The target is quinol monooxygenase YgiN from Sphingobium.

Target sequence: MMLTILVTMTVKAEDADEFEAALNALIPLLRKTEPETLRFDCYRVARQDGVYRLLEAYTSREALDFHINNPATEAQRATFKRLLSGPTEVLTLTPLGGK

Starting antibody Fv, numbered sequentially along each chain: VH: EVKLLESGGGLVQPGGSQKLSCAASGFDFSEFWMSWVRQAPGKGLEWIGEIGAGNTLKNYTPSLKDKFIISRDNAKNTLYLQMSKVRSEDTALYYCARNYLMSLDYWGQGTTLTVSS VL: DIVMTQAAFSNPVTLGTSASISCRSSKSILENSAYSYFYWYLQKPGQSPQLLIYQDSKRASGVPDRFSSSGSGTDFTLRISRVEAEDVGVYYCAQRIFDTVTFGGGTKLEIK

The two are predicted to dock like this:
Amino acid sequence: MMLTILVTMTVKAEDADEFEAALNALIPLLRKTEPETLRFDCYRVARQDGVYRLLEAYTSREALDFHINNPATEAQRATFKRLLSGPTEVLTLTPLGGK
Amino acid sequence: EVKLLESGGGLVQPGGSQKLSCAASGFDFSEFWMSWVRQAPGKGLEWIGEIGAGNTLKNYTPSLKDKFIISRDNAKNTLYLQMSKVRSEDTALYYCARNYLMSLDYWGQGTTLTVSS
Amino acid sequence: DIVMTQAAFSNPVTLGTSASISCRSSKSILENSAYSYFYWYLQKPGQSPQLLIYQDSKRASGVPDRFSSSGSGTDFTLRISRVEAEDVGVYYCAQRIFDTVTFGGGTKLEIK
């Protein structure tokens, strides 16, 4: 079934520019190569330099597994791993609706 | 037919270095993540790490990451494990495995590394 | 660090009866956790390991439906109905959390 997750990634403030550059490079690759990634909305947390939240949605668990293993974005995900200052946090969400 | 064939084992002195190889055939090697797993004599399986299809993202068991370097040559369909500063505890049968997404769906027969005292 | 605990030996079973192999993880796998995975592998005598169960409960290709996996949180059970002689070997559970895989110590299935 559809999977909705909230991901939090944290980097050192000094690495924020490099992290955001990799994120900005990854997003168009997702559009080109991941039709089953339904949502990938990225946010910088206000007044918390280096803290990011990503709202993601996938058609299935297999779609998420492809996203994690996608060769087209592997270089950017390697950059994220190098820059992370703590563990990635993931919450699975149940949509309640929206406007 | 998926085939994975490890090589490069043998006898190594403590403190030495060794490079293991895994030759892959029967599938498009460049599309798959690959893993190394070892098994000490009479012991269970120990995951060493994995490498992404693009040869840029690598994940290791934390206690092993400074001893082992995983690499690949997609033109030669070959996976490598570089070991440095080997100790007697590194004596094991070393397997390569293919990742299908998040699982290890095909395994080679393994190659034995023996670290002598 | 994650520790996967298995008893080294199962209770010996009679051919044609059911066997259960238990695995306990030191870190919970929640059903809705997108980055947590549970697996079962079988290593038959003298052979390389083979995948039995992936994505918590899905059978790998060629694995008979008499193999099933169940459990939640920290406790998981592999059930083998109608045990056959070819089922002899060591069964390993494994857990993946994000970018790290951990194997259990293995449980040897014995037939009396």

All structures and binding outcomes described here come from computation, not from experiment.

## VH W33Y/T56E

The mutations evaluated are VH W33Y/T56E, and the mutant is predicted to bind far more loosely than the parent sequence. In the parent, VH W33 (CDR-H1) rests against target N69 and hydrogen-bonds to its backbone, while VH T56 (CDR-H2) hydrogen-bonds to target E74. The mutant cannot be placed reliably. Losing the indole or bringing a negative charge near E74 could each be responsible.

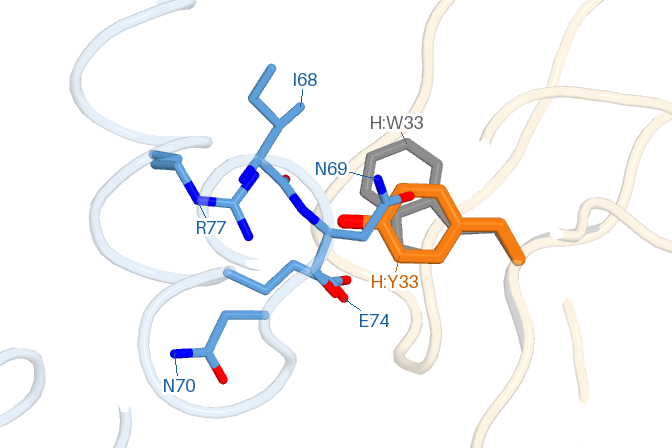
VH W33Y overlaid on the parent pose near target N69 and E74, with the old side chain gray, the new one orange and target residues blue. Here and below, any dashes link polar atoms that lie close in one sampled model; the text counts only contacts that most of the models share.

## VH L57P

The predicted effect of VH L57P on binding is a large reduction. The CDR-H2 leucine lies against target E74, A78 and K81, and its backbone hydrogen-bonds to E74. No dependable pose emerges for the mutant, plausibly because proline lacks both the amide hydrogen and the reach of leucine.

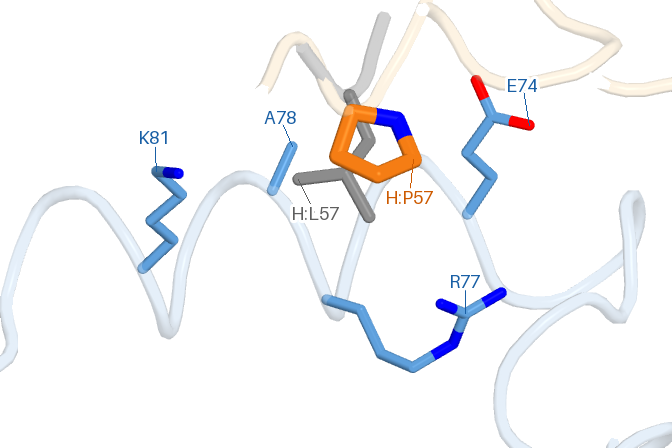
VH L57P overlaid on the parent pose near target E74, A78 and K81.

## VH G52D

VH G52D may render the binder much less potent, according to the prediction. VH G52, in CDR-H2, only grazes target E74, and the mutant's position is uncertain. Aspartate probably crowds the loop or repels that glutamate.

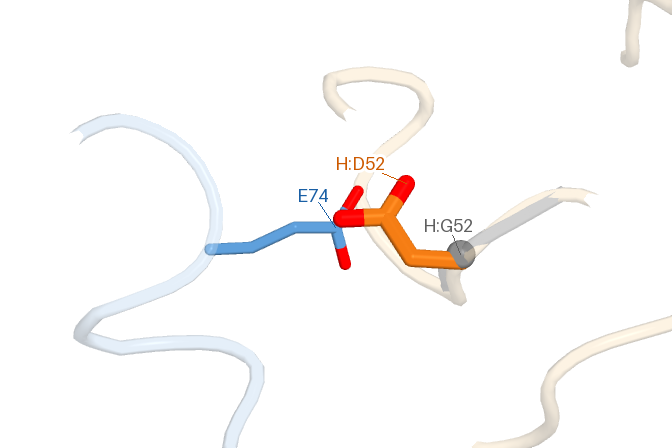
VH G52D overlaid on the parent pose beside target E74.

## VL Y35W

With VL Y35W, the binder is expected to hold the target much less strongly. The CDR-L1 tyrosine covers a hydrophobic patch of target L64, I68 and V90. The mutant has no well-defined binding mode, suggesting that the larger indole does not fit there.

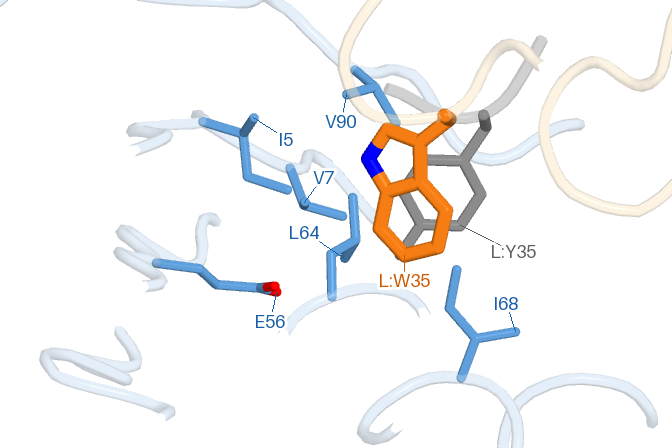
VL Y35W near target L64, I68 and V90.

## VH G52P/N55W

The VH G52P/N55W mutant is set against the parent sequence, and its predicted binding is far inferior. Both positions adjoin target E74, to which the VH N55 backbone hydrogen-bonds. The modelled complex is unreliable. Either the rigid proline or the bulky tryptophan could distort CDR-H2.

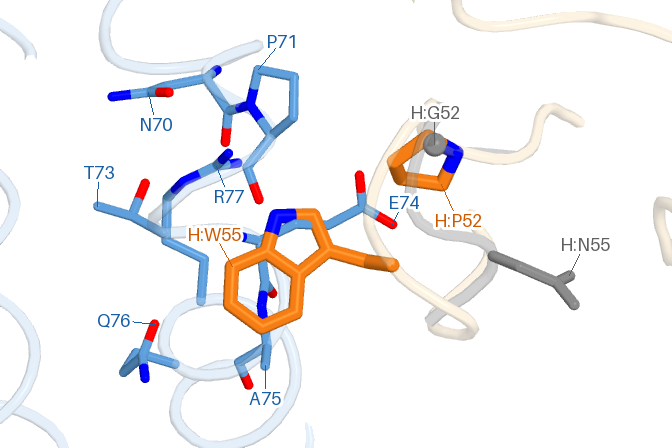
VH G52P/N55W overlaid on the parent pose near target P71, E74 and R77.

## VH N55G

The mutation evaluated is VH N55G, and the result is a tighter predicted binder, which becomes the parent sequence. The backbone hydrogen bond to target E74 persists, although one from VL A34 to target R61 disappears. The contacts do not explain the gain, but glycine may ease the turn that CDR-H2 makes around E74.

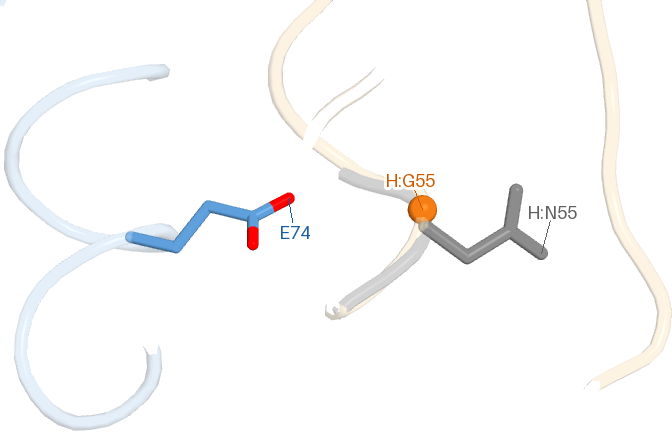
VH N55G beside target E74.

## VL A34Y

The computed effect of VL A34Y on binding is a large reduction. The CDR-L1 alanine lightly brushes target I5, R61, L64, V90 and T92, whereas tyrosine presses against L3, I5 and T92. The added contact brings no benefit, perhaps because the ring strains the loop's fit.

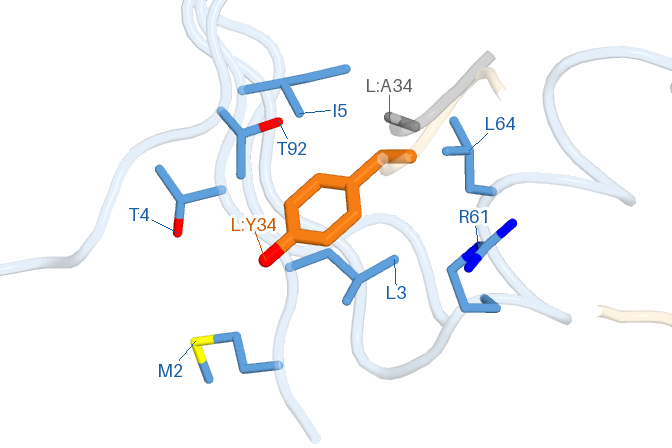
VL A34Y near target L3, I5 and T92.

## VH T56S and VL S33N

Together, VH T56S and VL S33N may make the binder far less potent, as modelled. The pose changes. VH S56 loses the threonine's hydrogen bonds to target E74, and VL residue 33 (CDR-L1) leaves target R61 to hydrogen-bond with I68, R77 and K81. Neither mutation can be singled out as the cause.

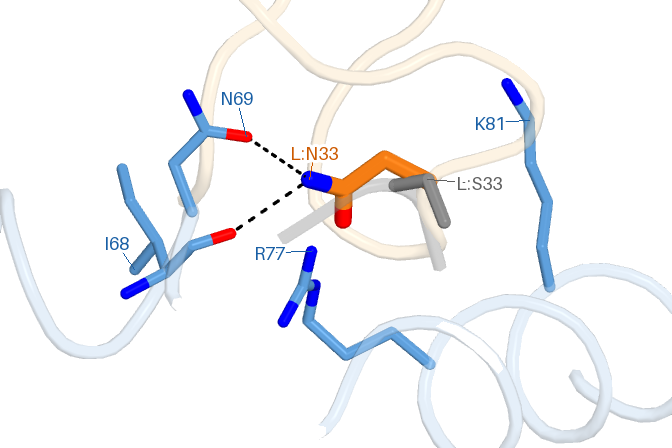
VL S33N near target I68, R77 and K81, with the parent overlaid on the new pose.

## VH G54T

If the binder carries VH G54T, it is predicted to bind more strongly, and this mutation is retained. Glycine offers target E74 only a backbone hydrogen bond. Threonine keeps it, adds a side-chain hydrogen bond to E74, and nestles against P71 and E74. Its hydroxyl and methyl groups appear well matched to a carboxylate beside a proline ring.

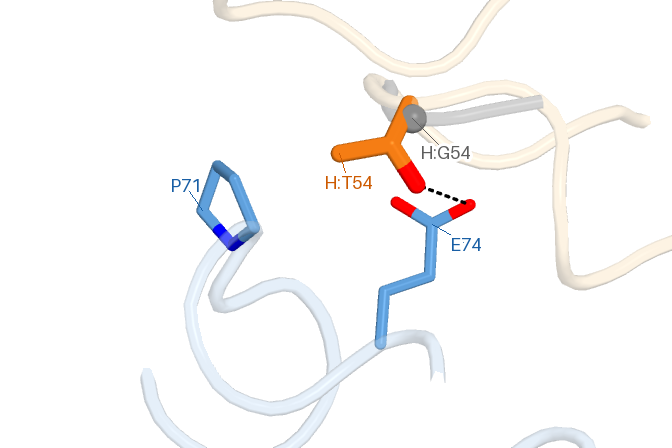
VH G54T beside target P71 and E74.

## VH E31I and VL S33P

The mutant combining VH E31I and VL S33P proves superior in predicted binding, and both mutations are carried forward. VH residue 31 (CDR-H1) still only skims target P71, and VL P33 preserves the backbone hydrogen bond to target R61. Elsewhere, VL Q55 gains a hydrogen bond to target E62, and VL F98 leaves target T88. A stiffer CDR-L1 or less negative charge facing the target could help, but the contributions are not separated.

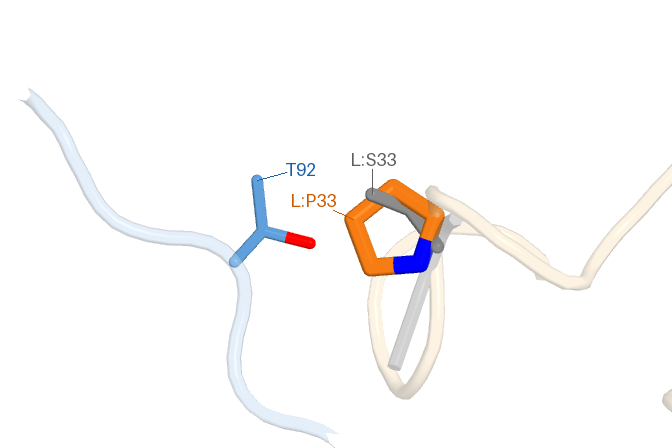
VL S33P near target T92.

## VH L101D

The mutation evaluated is VH L101D, which yields a looser predicted binder than the parent sequence. The CDR-H3 leucine leans on target E62 and D65, whereas aspartate sits close to D65 and probably repels it. Contacts from VH M102 to target I68 and from VL Q55 to target E62 also disappear.

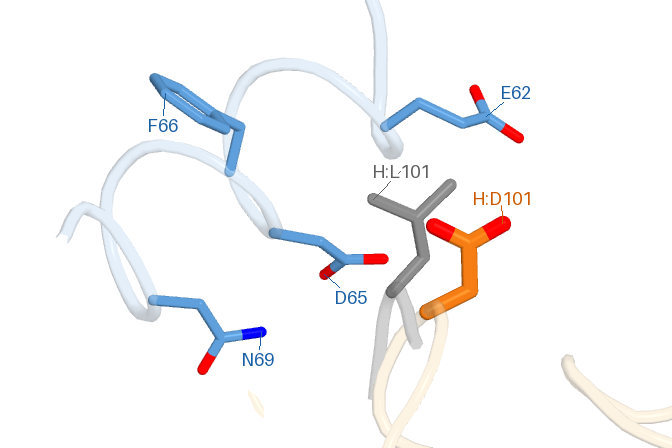
VH L101D near target E62, D65 and F66.

## VH L57E

The modelled effect of VH L57E on binding is a reduction. Glutamate maintains the contacts with target E74 and forms a salt bridge with R77, but gives up A78 and K81. The bond from VL Q55 to target E62 is also lost. As with proline, the leucine's nonpolar packing seems hard to replace.

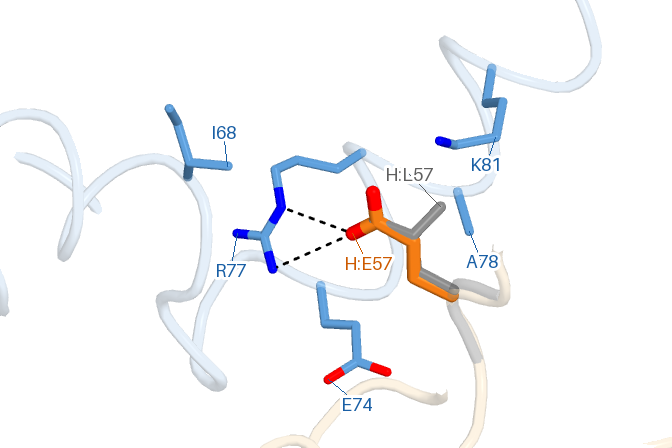
VH L57E near target E74, R77, A78 and K81.

## VH A53Y

VH A53Y may leave the binder far less potent, by prediction. The CDR-H2 alanine fits against target P71 while its backbone hydrogen-bonds to E74. The mutant cannot be positioned with confidence, which suggests too little room for an aromatic ring.

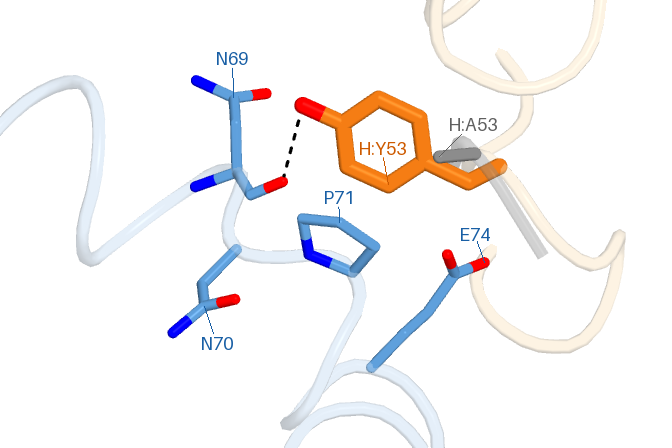
VH A53Y near target P71 and E74.

## VH G55E

With VH G55E, the binder is expected to bind less strongly. Backbone hydrogen bonds to target E74 vanish at VH positions 55, 56 and 57, and VH T54 leaves target P71. New packing of VH I31 on target P71 and VH W33 on target I68 does not compensate. Lost flexibility or charge repulsion probably loosens the loop around E74.

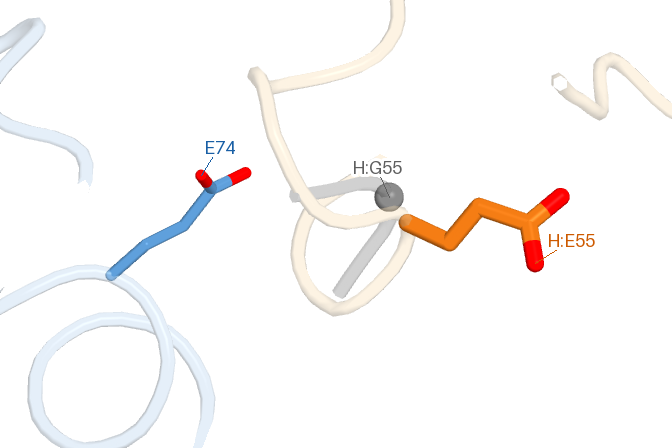
VH G55E beside target E74.

## VH N59L and VL D99G

The mutant bearing VH N59L and VL D99G is compared with the parent sequence, and its computed binding is far inferior. At VH 59 (CDR-H2), nonpolar contact replaces a hydrogen bond to target K81, and VL 99 (CDR-L3) loses its slight contact with that lysine. Hydrogen bonds from the VH K58 backbone to target K81 and from VL Q55 to target E62 also go. The lysine likely needs polar partners, though the mutations are not assessed separately.

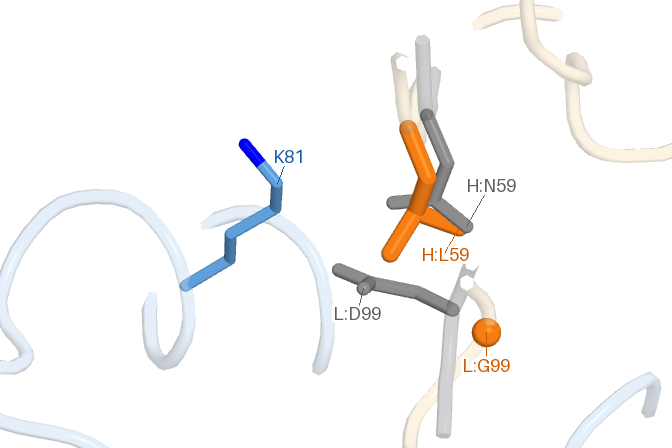
VH N59L and VL D99G around target K81.

## VL A34G

The mutation evaluated is VL A34G, and the mutant is a far looser predicted binder. Light contacts with target I5 and T92 disappear. VL P33 gains packing on target T92, and VL F98 on T88, but VL P33, VL Q55 and VH L101 lose contacts with target R61, E62 and D65, respectively. Given the tyrosine result, alanine may be about the size that seats CDR-L1 best.

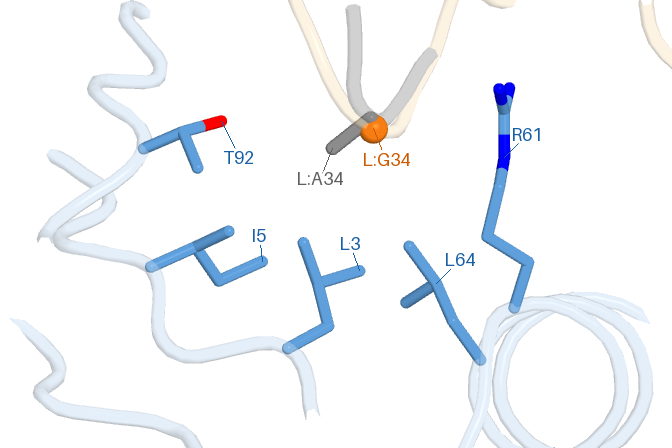
VL A34G near target I5, R61, L64 and T92.

## VH M102R

The predicted effect of VH M102R on binding is an improvement, and the mutant becomes the parent sequence. Like methionine, this CDR-H3 arginine lies along target D65 and I68, but it also hydrogen-bonds to N69. Its positive charge may suit the acidic helix surface, although no salt bridge is seen.

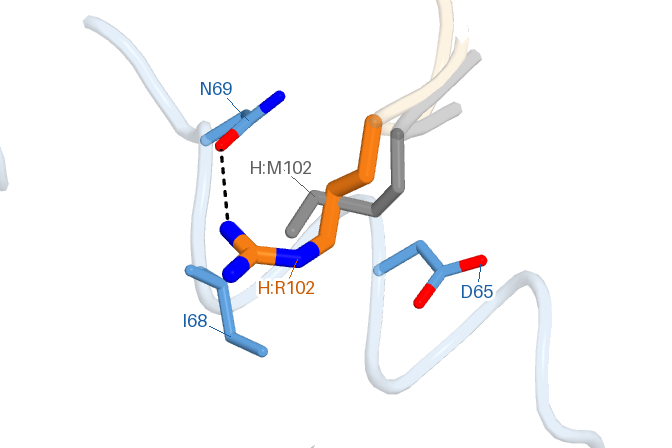
VH M102R near target D65, I68 and N69.

## VH T54H/R102F

VH T54H/R102F may render the binder much less potent, as computed. VH H54 still touches target P71 and E74, but its side-chain hydrogen bond moves from E74 to the P71 backbone. VH F102 contacts target I68 and N69, losing D65 and the hydrogen bond to N69. Either loss could matter, and a salt bridge gained between VL D99 and target K81 does not offset the decline.

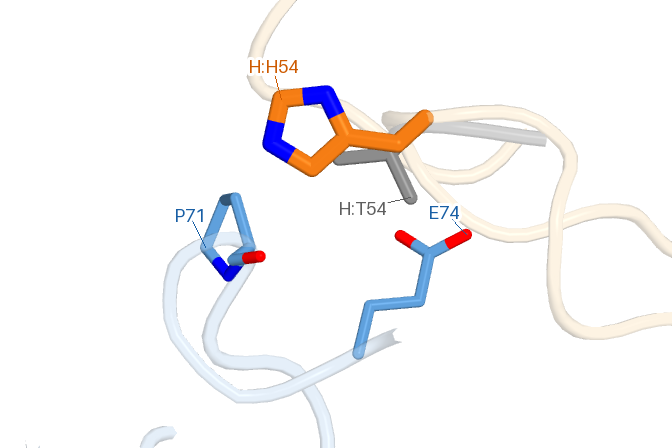
VH T54H beside target P71 and E74.

## Resulting design

The best design carries VH E31I/G54T/N55G/M102R and VL S33P. It has a confidently modelled interface and is predicted to bind far better than the starting antibody.

Final sequence: VH: EVKLLESGGGLVQPGGSQKLSCAASGFDFSIFWMSWVRQAPGKGLEWIGEIGATGTLKNYTPSLKDKFIISRDNAKNTLYLQMSKVRSEDTALYYCARNYLRSLDYWGQGTTLTVSS VL: DIVMTQAAFSNPVTLGTSASISCRSSKSILENPAYSYFYWYLQKPGQSPQLLIYQDSKRASGVPDRFSSSGSGTDFTLRISRVEAEDVGVYYCAQRIFDTVTFGGGTKLEIK

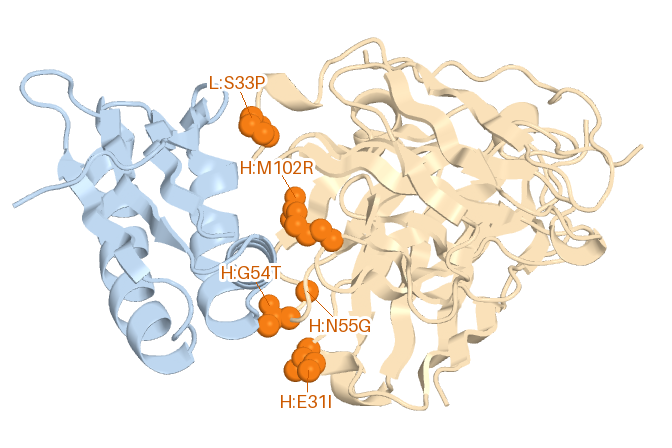
The final complex, with the target pale blue, the binder pale orange and side chains that differ from the start as orange spheres.

The predictions favor a compact CDR-H2 whose backbone cradles target E74, with glycine at VH 52 and 55, alanine at 53 and threonine at 54. Leucine at VH 57 is preferred against target A78 and K81. VH W33, T56 and N59 supply hydrogen bonds to target N69, E74 and K81, respectively, although they are only varied alongside other mutations.

Along the helix bearing target D65, the predictions favor leucine at VH 101 and a long hydrogen-bond donor, arginine, at VH 102. VL Y37 and Q55 also bond to D65, and VL K58 pairs with target E62, but these are untested. In CDR-L1, the favored arrangement has backbone bonds to target R61, a small alanine at VL 34 and tyrosine at VL 35 over target I68 and V90.

The changes to avoid, on these predictions, are acidic side chains near target D65 or E74, larger rings at VH 53, VL 34 or VL 35, glycine at VL 34, proline at VH 57, and stripping target K81 of its polar partners.